# Binder design against an LpdD-like chaperone-like domain

The target is an LpdD-like chaperone-like domain-containing protein from Candidatus Verstraetearchaeota.

Target sequence: MANLIESGEGRHRVYLEAVSAGNDIVIYIGGGEKPHVGAISICTGRGRPFTISLPNHKDYLVSHRASQTIFNETGRSTVVIAGIHVDDASEDDIRKLLKNSEECVRSFLSSLKNPP

Starting binder: NEEEEEDEALLELAVAIMRIVLKHADPKEIKEFLKKLLEFFKEQMNPSSPALKEVVELFEEPINQ

Modelled complex:
Amino acid sequence: MANLIESGEGRHRVYLEAVSAGNDIVIYIGGGEKPHVGAISICTGRGRPFTISLPNHKDYLVSHRASQTIFNETGRSTVVIAGIHVDDASEDDIRKLLKNSEECVRSFLSSLKNPP
Amino acid sequence: NEEEEEDEALLELAVAIMRIVLKHADPKEIKEFLKKLLEFFKEQMNPSSPALKEVVELFEEPINQ
Repeated sequence: MANLIESGEGRHRVYLEAVSAGNDIVIYIGGGEKPHVGAISICTGRGRPFTISLPNHKDYLVSHRASQTIFNETGRSTVVIAGIHVDDASEDDIRKLLKNSEECVRSFLSSLKNPP
Repeated sequence: NEEEEEDEALLELAVAIMRIVLKHADPKEIKEFLKKLLEFFKEQMNPSSPALKEVVELFEEPINQ
């Protein structure tokens, strides 16, 4: 897959990287101003994803929802690792980052259905 | 058998997760995160599985650094 999956610009830019893991889906959703890891969500079946989050990080908002969405649409076990960081993020910054992460997930799902 | 296939799939998942985490994570924050993640795999996998032994070895290296 040569195409970059991203949404937004500047400090609100979000991108998605996928890694091969057999039939499982493993993705990293990063963005903002510098890379990190703030949360991971693992969805392998019905029910809530298993989510680990660092204290004072909101990346679980991205990873939890994305793992459920991808699992529900593909039936494949899904891991989402989220690391979106913006210094002194406002509620508006967070809202834009969440919207942009959802757009990346939609683009990813579209790419699975319509491979190049 | 189905149990062995599930454990091997979980091992592949652990490997992929570790690659991403080590690429992006802050070293100061990573050990406690990895310990919690290892407990997840221990709960999902057969305790006597060769695949679990590999997962434990995979995680112990960065946890003990």

All structures and binding changes here are computed predictions, not experimental observations.

## The two helices and the target's strands

Round 1. The binder's Phe40, on helix 2, rests against the target's Ile42 and Phe50. With tyrosine in its place, would predicted binding get stronger?

Result: Yes, it would. Tyr40 keeps both partners, while the binder's Glu29 leaves the target's Leu54. The contacts don't explain the gain. This design becomes the template, the best so far and the basis for further mutations.

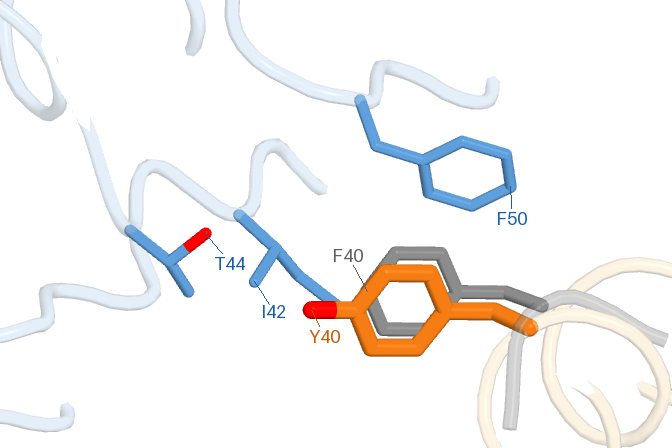
Tyrosine (orange) in place of Phe40 (gray), with the target's Ile42, Thr44 and Phe50 (blue). Throughout, dashed lines are the polar contacts of just the one model drawn; a bond that most other predictions lack is treated as absent in the text.

Round 2. Ile17, on helix 1, contacts the target's Ile40 and Val79. Does alanine in its place improve predicted binding?

Result: No, it's roughly neutral, so the template stays. Ala17 only grazes the target's Val26, Val79 and Ile81, and the binder's Glu6 gains a salt bridge to the target's Arg46. Isoleucine's bulk seems dispensable.

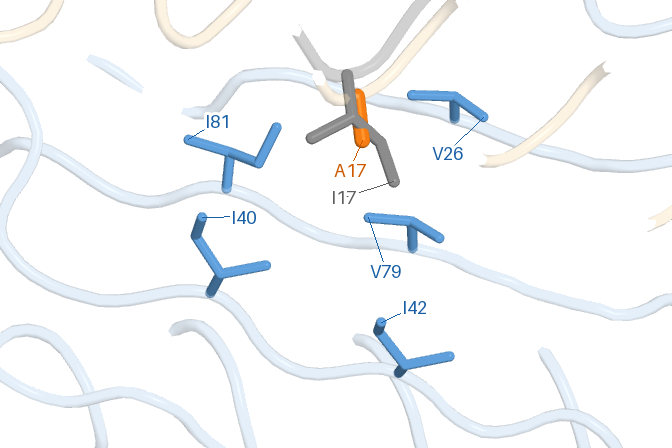
Alanine in place of Ile17, near the target's Val26, Ile40, Val79 and Ile81.

Round 3. Glu12, on helix 1, lies against the target's Ala21. Would ordering aspartate in its place give a better predicted binder?

Result: No, an equivalent one, and the template stands. The shorter acid scarcely reaches Ala21, suggesting that this contact matters little.

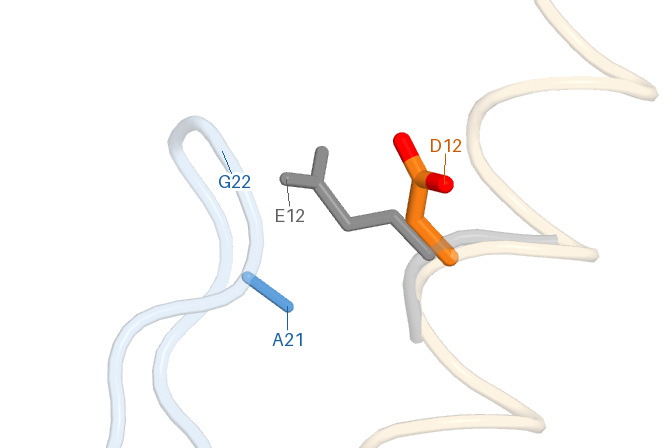
Aspartate in place of Glu12, beside the target's Ala21 and Gly22.

## The nonpolar middle of the interface

Round 4. Glu12 touches the target's Ala21, and Leu13 its Val79. On helix 2, Phe33 covers the target's Val37, Ala39, Ile40, Ile52 and Leu54, and Leu37 meets Ile40 and Ile52. With tryptophan in place of Glu12, lysine of Leu13, histidine of Phe33 and valine of Leu37, would predicted binding strengthen?

Result: No, it would weaken sharply. No reliable complex emerges. Polar or smaller side chains probably suit this greasy surface poorly, though no single mutation can be blamed.

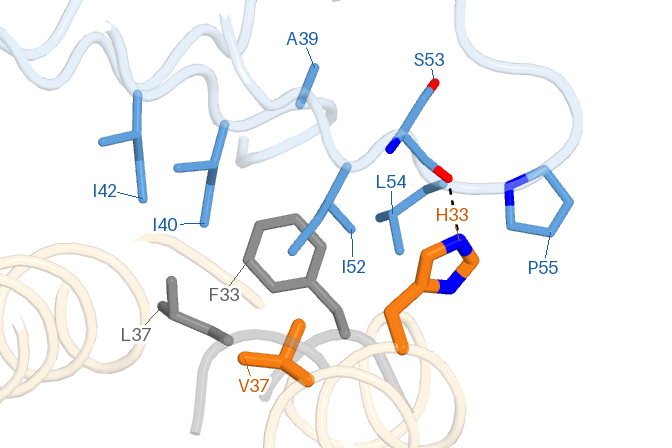
Histidine in place of Phe33 and valine in place of Leu37, near the target's Ile40, Ile52 and Leu54.

Round 5. Ile20, on helix 1, sits against the target's Val19, Tyr28 and Ile81, and Ala25, in the binder's loop, against its Val37. Do tyrosine in place of Ile20 and serine in place of Ala25 improve predicted binding?

Result: No, they make it much worse. The binder's placement becomes uncertain. Tyrosine may be too bulky, or serine too polar beside a valine.

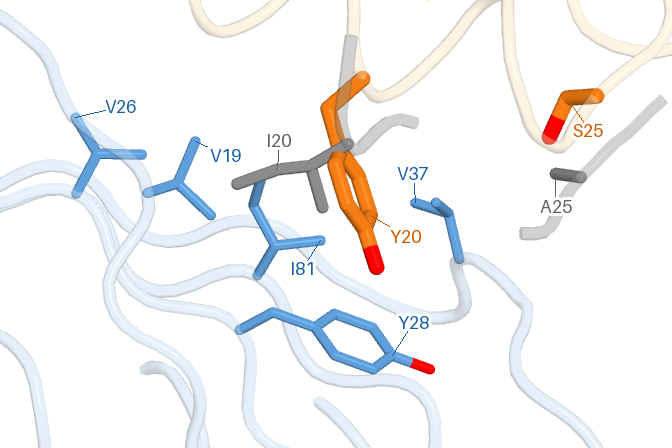
Tyrosine in place of Ile20 and serine in place of Ala25, with the target's Val19, Tyr28, Val37 and Ile81.

Round 6. Ala25 touches the target's Val37, and Tyr40 its Ile42 and Phe50. Would isoleucine in place of Ala25 and methionine in place of Tyr40 give a better predicted binder?

Result: No, a far worse one, without a dependable bound structure. Isoleucine may crowd the loop, and flexible methionine may substitute poorly for a flat ring.

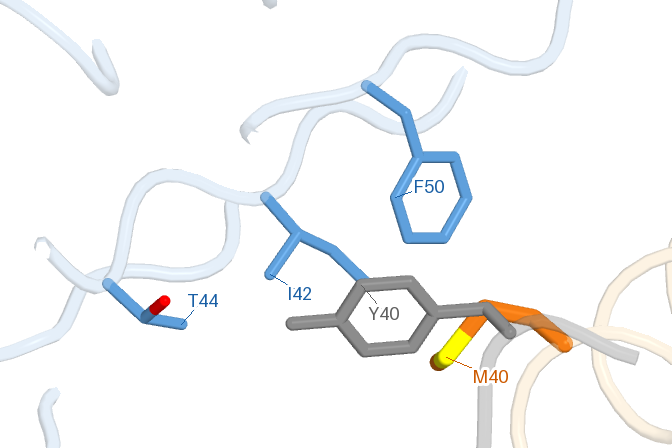
Methionine in place of Tyr40, near the target's Ile42, Thr44 and Phe50.

Round 7. Phe33 spans the target's patch from Val37 to Leu54, and Tyr40 meets its Ile42 and Phe50. With glutamate in place of Phe33 and isoleucine in place of Tyr40, would predicted binding strengthen?

Result: No, it would fall steeply. No trustworthy arrangement is found. Losing both rings and putting a charge on a nonpolar patch probably costs too much.

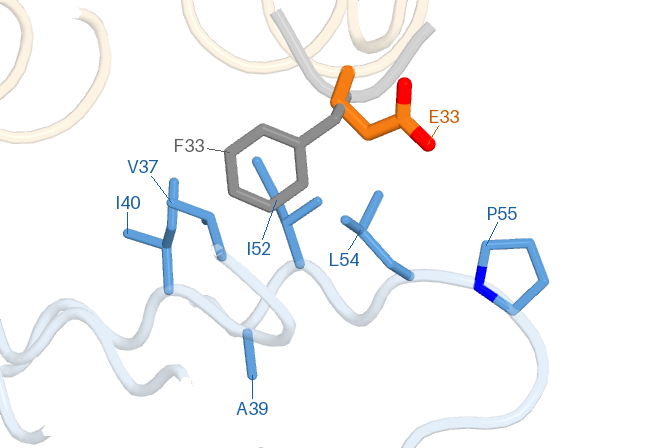
Glutamate in place of Phe33, among the target's Val37, Ile40, Ile52 and Leu54.

## The ends of helix 1

Round 8. Ala9 just brushes the target's Asp24. Does phenylalanine in its place improve predicted binding?

Result: No, it makes binding worse. Phe9 lies against the target's Asp24 and Ser77, and the binder's Glu6 pairs with the target's Arg46. Added contact doesn't help, perhaps because the ring shields polar groups from water.

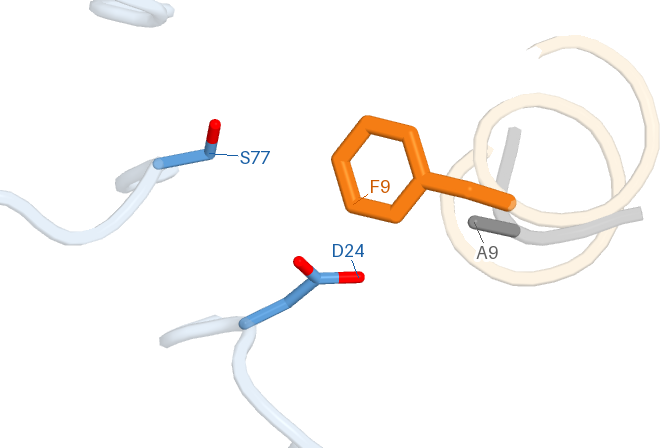
Phenylalanine in place of Ala9, beside the target's Asp24 and Ser77.

Round 9. His24, at the end of helix 1, contacts the target's Tyr28 and His36, and Tyr40 its Ile42 and Phe50. Would isoleucine in place of each give a better predicted binder?

Result: No, a much worse one. The binder docks differently, with position 24 on the target's Asp24, Val26 and Val79, and position 40 on its Tyr28, Pro35, His36 and Val37. One or both original residues may help set the orientation.

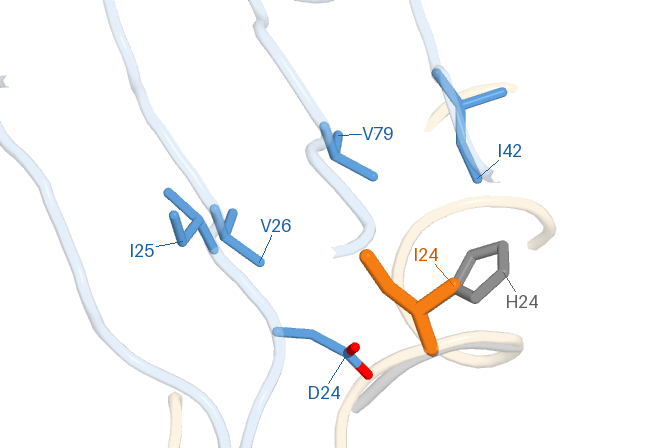
Isoleucine in place of His24, with the old binder laid onto the new pose, near the target's Asp24, Val26 and Val79.

Round 10. Glu12 touches the target's Ala21, and His24 its Tyr28 and His36. With alanine in place of Glu12 and lysine in place of His24, would predicted binding strengthen?

Result: Yes, and both mutations enter the template. Ala12 hardly meets Ala21. Lys24 lies along the target's Tyr28 and Pro35 and forms a salt bridge with its Glu17. Lysine's nonpolar stem and charged tip plausibly suit this site, although its effect isn't isolated.

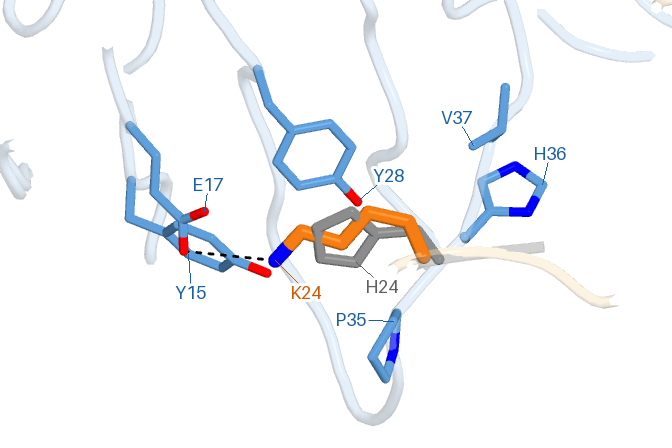
Lysine in place of His24, with the target's Glu17, Tyr28, Pro35 and His36.

## Along the faces of both helices

Round 11. Ile20 contacts the target's Val19, Tyr28 and Ile81, while Glu32, on helix 2, has no lasting partner. Do valine in place of Ile20 and phenylalanine in place of Glu32 improve predicted binding?

Result: Yes, and both are carried forward. Val20 keeps Tyr28 and Ile81, Phe32 covers the target's Ile52, Ser53 and Leu54, and the binder's Glu29 regains Leu54. Burying more nonpolar surface may help, but the credit belongs to the pair.

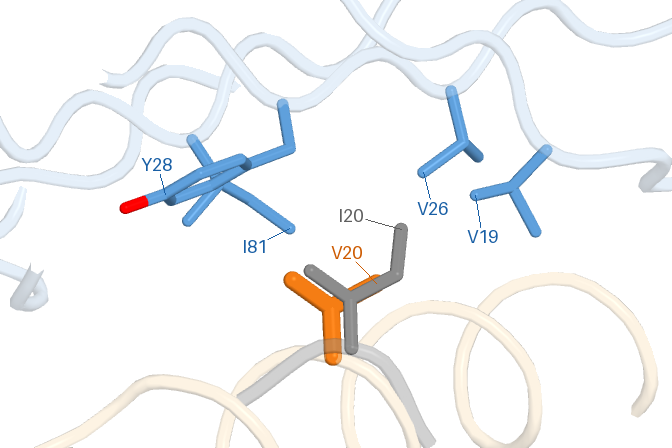
Valine in place of Ile20, near the target's Val19, Tyr28 and Ile81.

Round 12. Ile17 touches the target's Val79 and Lys36 its Ile52, while Glu6 and Glu43 make no consistent contact. Would arginine in place of Glu6, alanine of Ile17, glutamate of Lys36 and serine of Glu43 give a better predicted binder?

Result: Yes, a better one, which becomes the template. Arg6 and Ser43 remain unengaged, Glu36 keeps Ile52, and Ala17 makes only glancing contact. The binder's Ala16 and Phe41 now reach the target's Val26 and Ile42, respectively. The helices may settle more snugly, but the cause is unresolved, and Ala17 alone was neutral earlier.

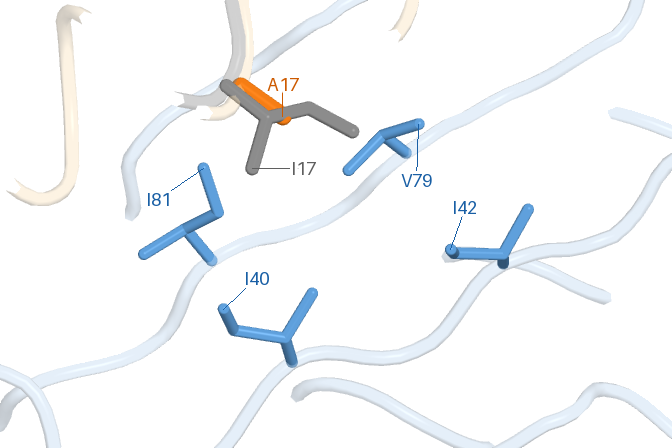
Alanine in place of Ile17, near the target's Ile40, Val79 and Ile81.

Round 13. Ala17 skims the target's Val26, Val79 and Ile81. With lysine in its place, would predicted binding strengthen?

Result: No, it would weaken greatly, leaving no credible complex. A site that accepts alanine or isoleucine probably cannot bury a long, charged side chain.

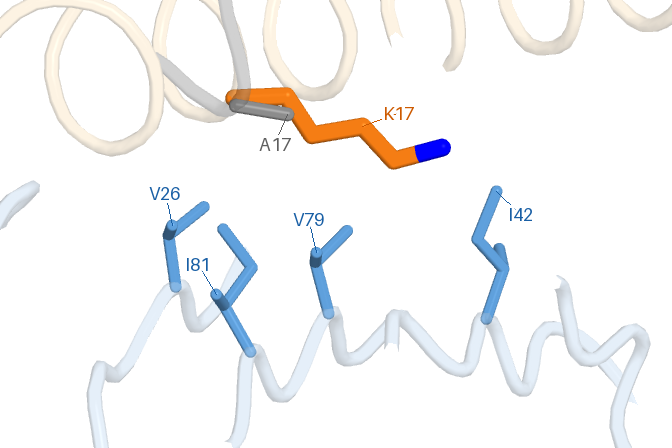
Lysine in place of Ala17, facing the target's Val26, Val79 and Ile81.

Round 14. Lys24 pairs with the target's Glu17 and leans on its Tyr28. Tyr40 contacts the target's Ile42 and Phe50 and now hydrogen-bonds to its Thr44. Do proline in place of Lys24 and leucine in place of Tyr40 improve predicted binding?

Result: No, they make it far worse. The binder cannot be placed reliably. Proline may distort the helix end, and leucine offers neither ring nor hydroxyl.

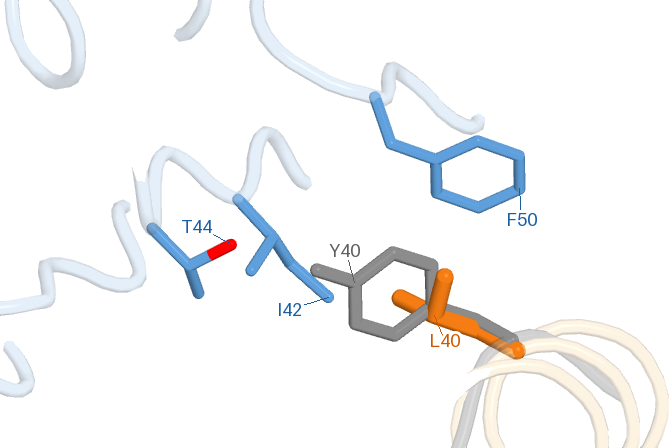
Leucine in place of Tyr40, laid onto the earlier design's pose, with the target's Ile42, Thr44 and Phe50.

Round 15. Ala12 grazes the target's Ala21, and Ala17 its Val26, Val79 and Ile81. Ala16 sits on Val26, and Phe41 on the target's Ile42. Would tyrosine in place of Ala12, threonine of Ala16, leucine of Ala17 and valine of Phe41 give a better predicted binder?

Result: No, a worse one. Tyr12 reaches Ala21, and Leu17 reaches Val26 and Val79, but Thr16 leaves Val26 and Val41 loses Ile42. The binder's Leu13 and Val20 also lose contacts, so the added bulk may be shifting helix 1.

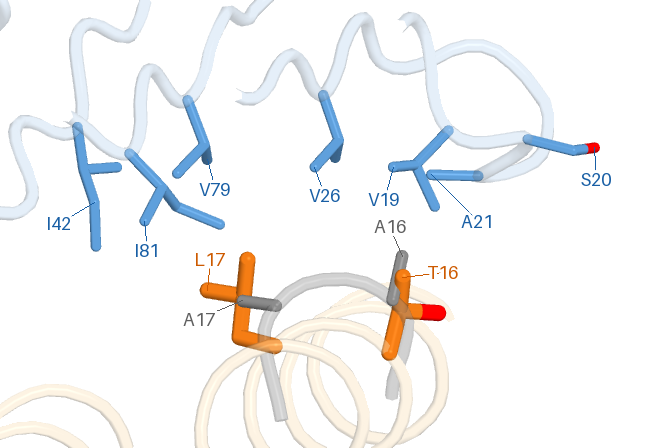
Threonine in place of Ala16 and leucine in place of Ala17, near the target's Val19, Ala21, Val26 and Val79.

## Around the target's Glu17 and Asp24

Round 16. Leu13 rests on the target's Asp24, and Lys24 engages its Glu17 and Tyr28. With alanine in place of Leu13 and leucine in place of Lys24, would predicted binding strengthen?

Result: No, it would weaken. Ala13 makes only faint contacts, and Leu24 keeps Tyr28 but cannot pair with Glu17. Either loss could be responsible.

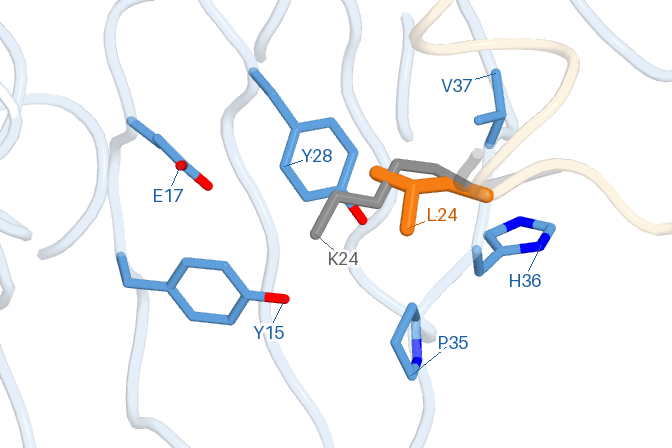
Leucine in place of Lys24, beside the target's Glu17 and Tyr28.

Round 17. Lys24 meets the target's Glu17 and Tyr28, and Glu29, on helix 2, its Leu54. Do histidine in place of Lys24 and aspartate in place of Glu29 improve predicted binding?

Result: No, they're roughly neutral, so the template stays. Asp29 keeps Leu54, and His24 keeps Tyr28 and hydrogen-bonds to Glu17. The binder's Lys23 takes over the salt bridge, which may compensate.

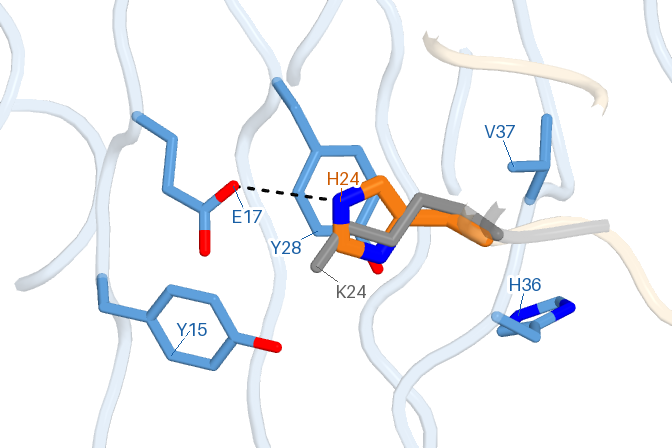
Histidine in place of Lys24, beside the target's Glu17 and Tyr28.

Round 18. Ala9 and Leu13 border the target's Asp24, Val20 contacts its Tyr28 and Ile81, and Glu36 its Ile52. Would leucine in place of Ala9, lysine of Leu13, arginine of Val20 and phenylalanine of Glu36 give a better predicted binder?

Result: No, a far worse one, with no convincing bound structure. Arginine may be too large and charged for its nonpolar site, but any of these mutations could contribute.

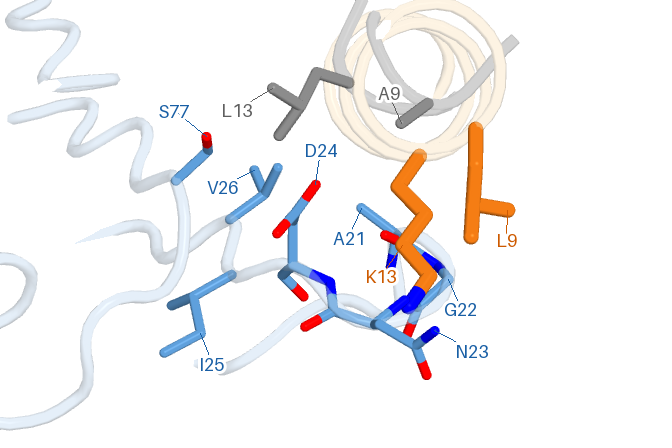
Lysine in place of Leu13 and leucine in place of Ala9, laid onto the earlier design's pose, near the target's Ala21, Asp24 and Ser77.

## What this target wants

The best design is the template from round 12, with a confidently modelled interface and far better predicted binding than the start. It carries Arg6, Ala12, Ala17, Val20, Lys24, Phe32, Glu36, Tyr40 and Ser43.

Final binder: NEEEERDEALLALAVAAMRVVLKKADPKEIKFFLKELLEYFKSQMNPSSPALKEVVELFEEPINQ

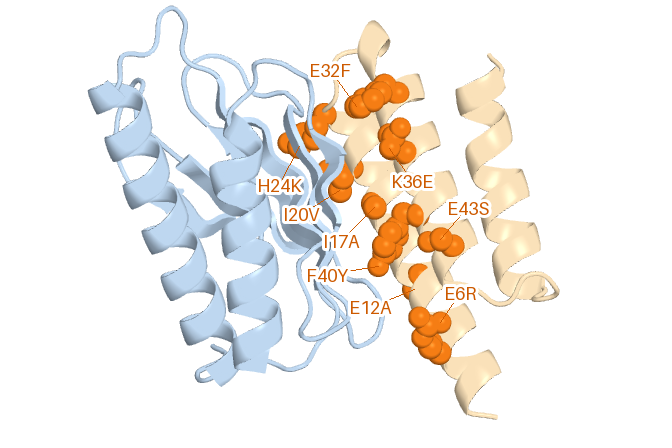
The final complex, with the target pale blue, the binder pale orange and side chains that differ from the start as orange spheres.

On helix 2, the predictions favor large nonpolar side chains. Phe32, Phe33 and Leu37 cover the target's patch around Ile40, Ile52 and Leu54, while Tyr40 and Phe41 meet its Ile42. At position 40, tyrosine beats phenylalanine and can hydrogen-bond to the target's Thr44.

On helix 1 and the loop, they favor leucine at 13 and compact nonpolar residues at 16, 17, 20 and 25. Position 24 suits lysine or histidine, either of which can lie on the target's Tyr28 and reach its Glu17.

Lysine at 17 and phenylalanine at 9 each lower predicted binding on their own. Polar residues at 33, bulky ones at 20, and non-aromatic ones at 40 also look best avoided, though that evidence comes only from combined mutations.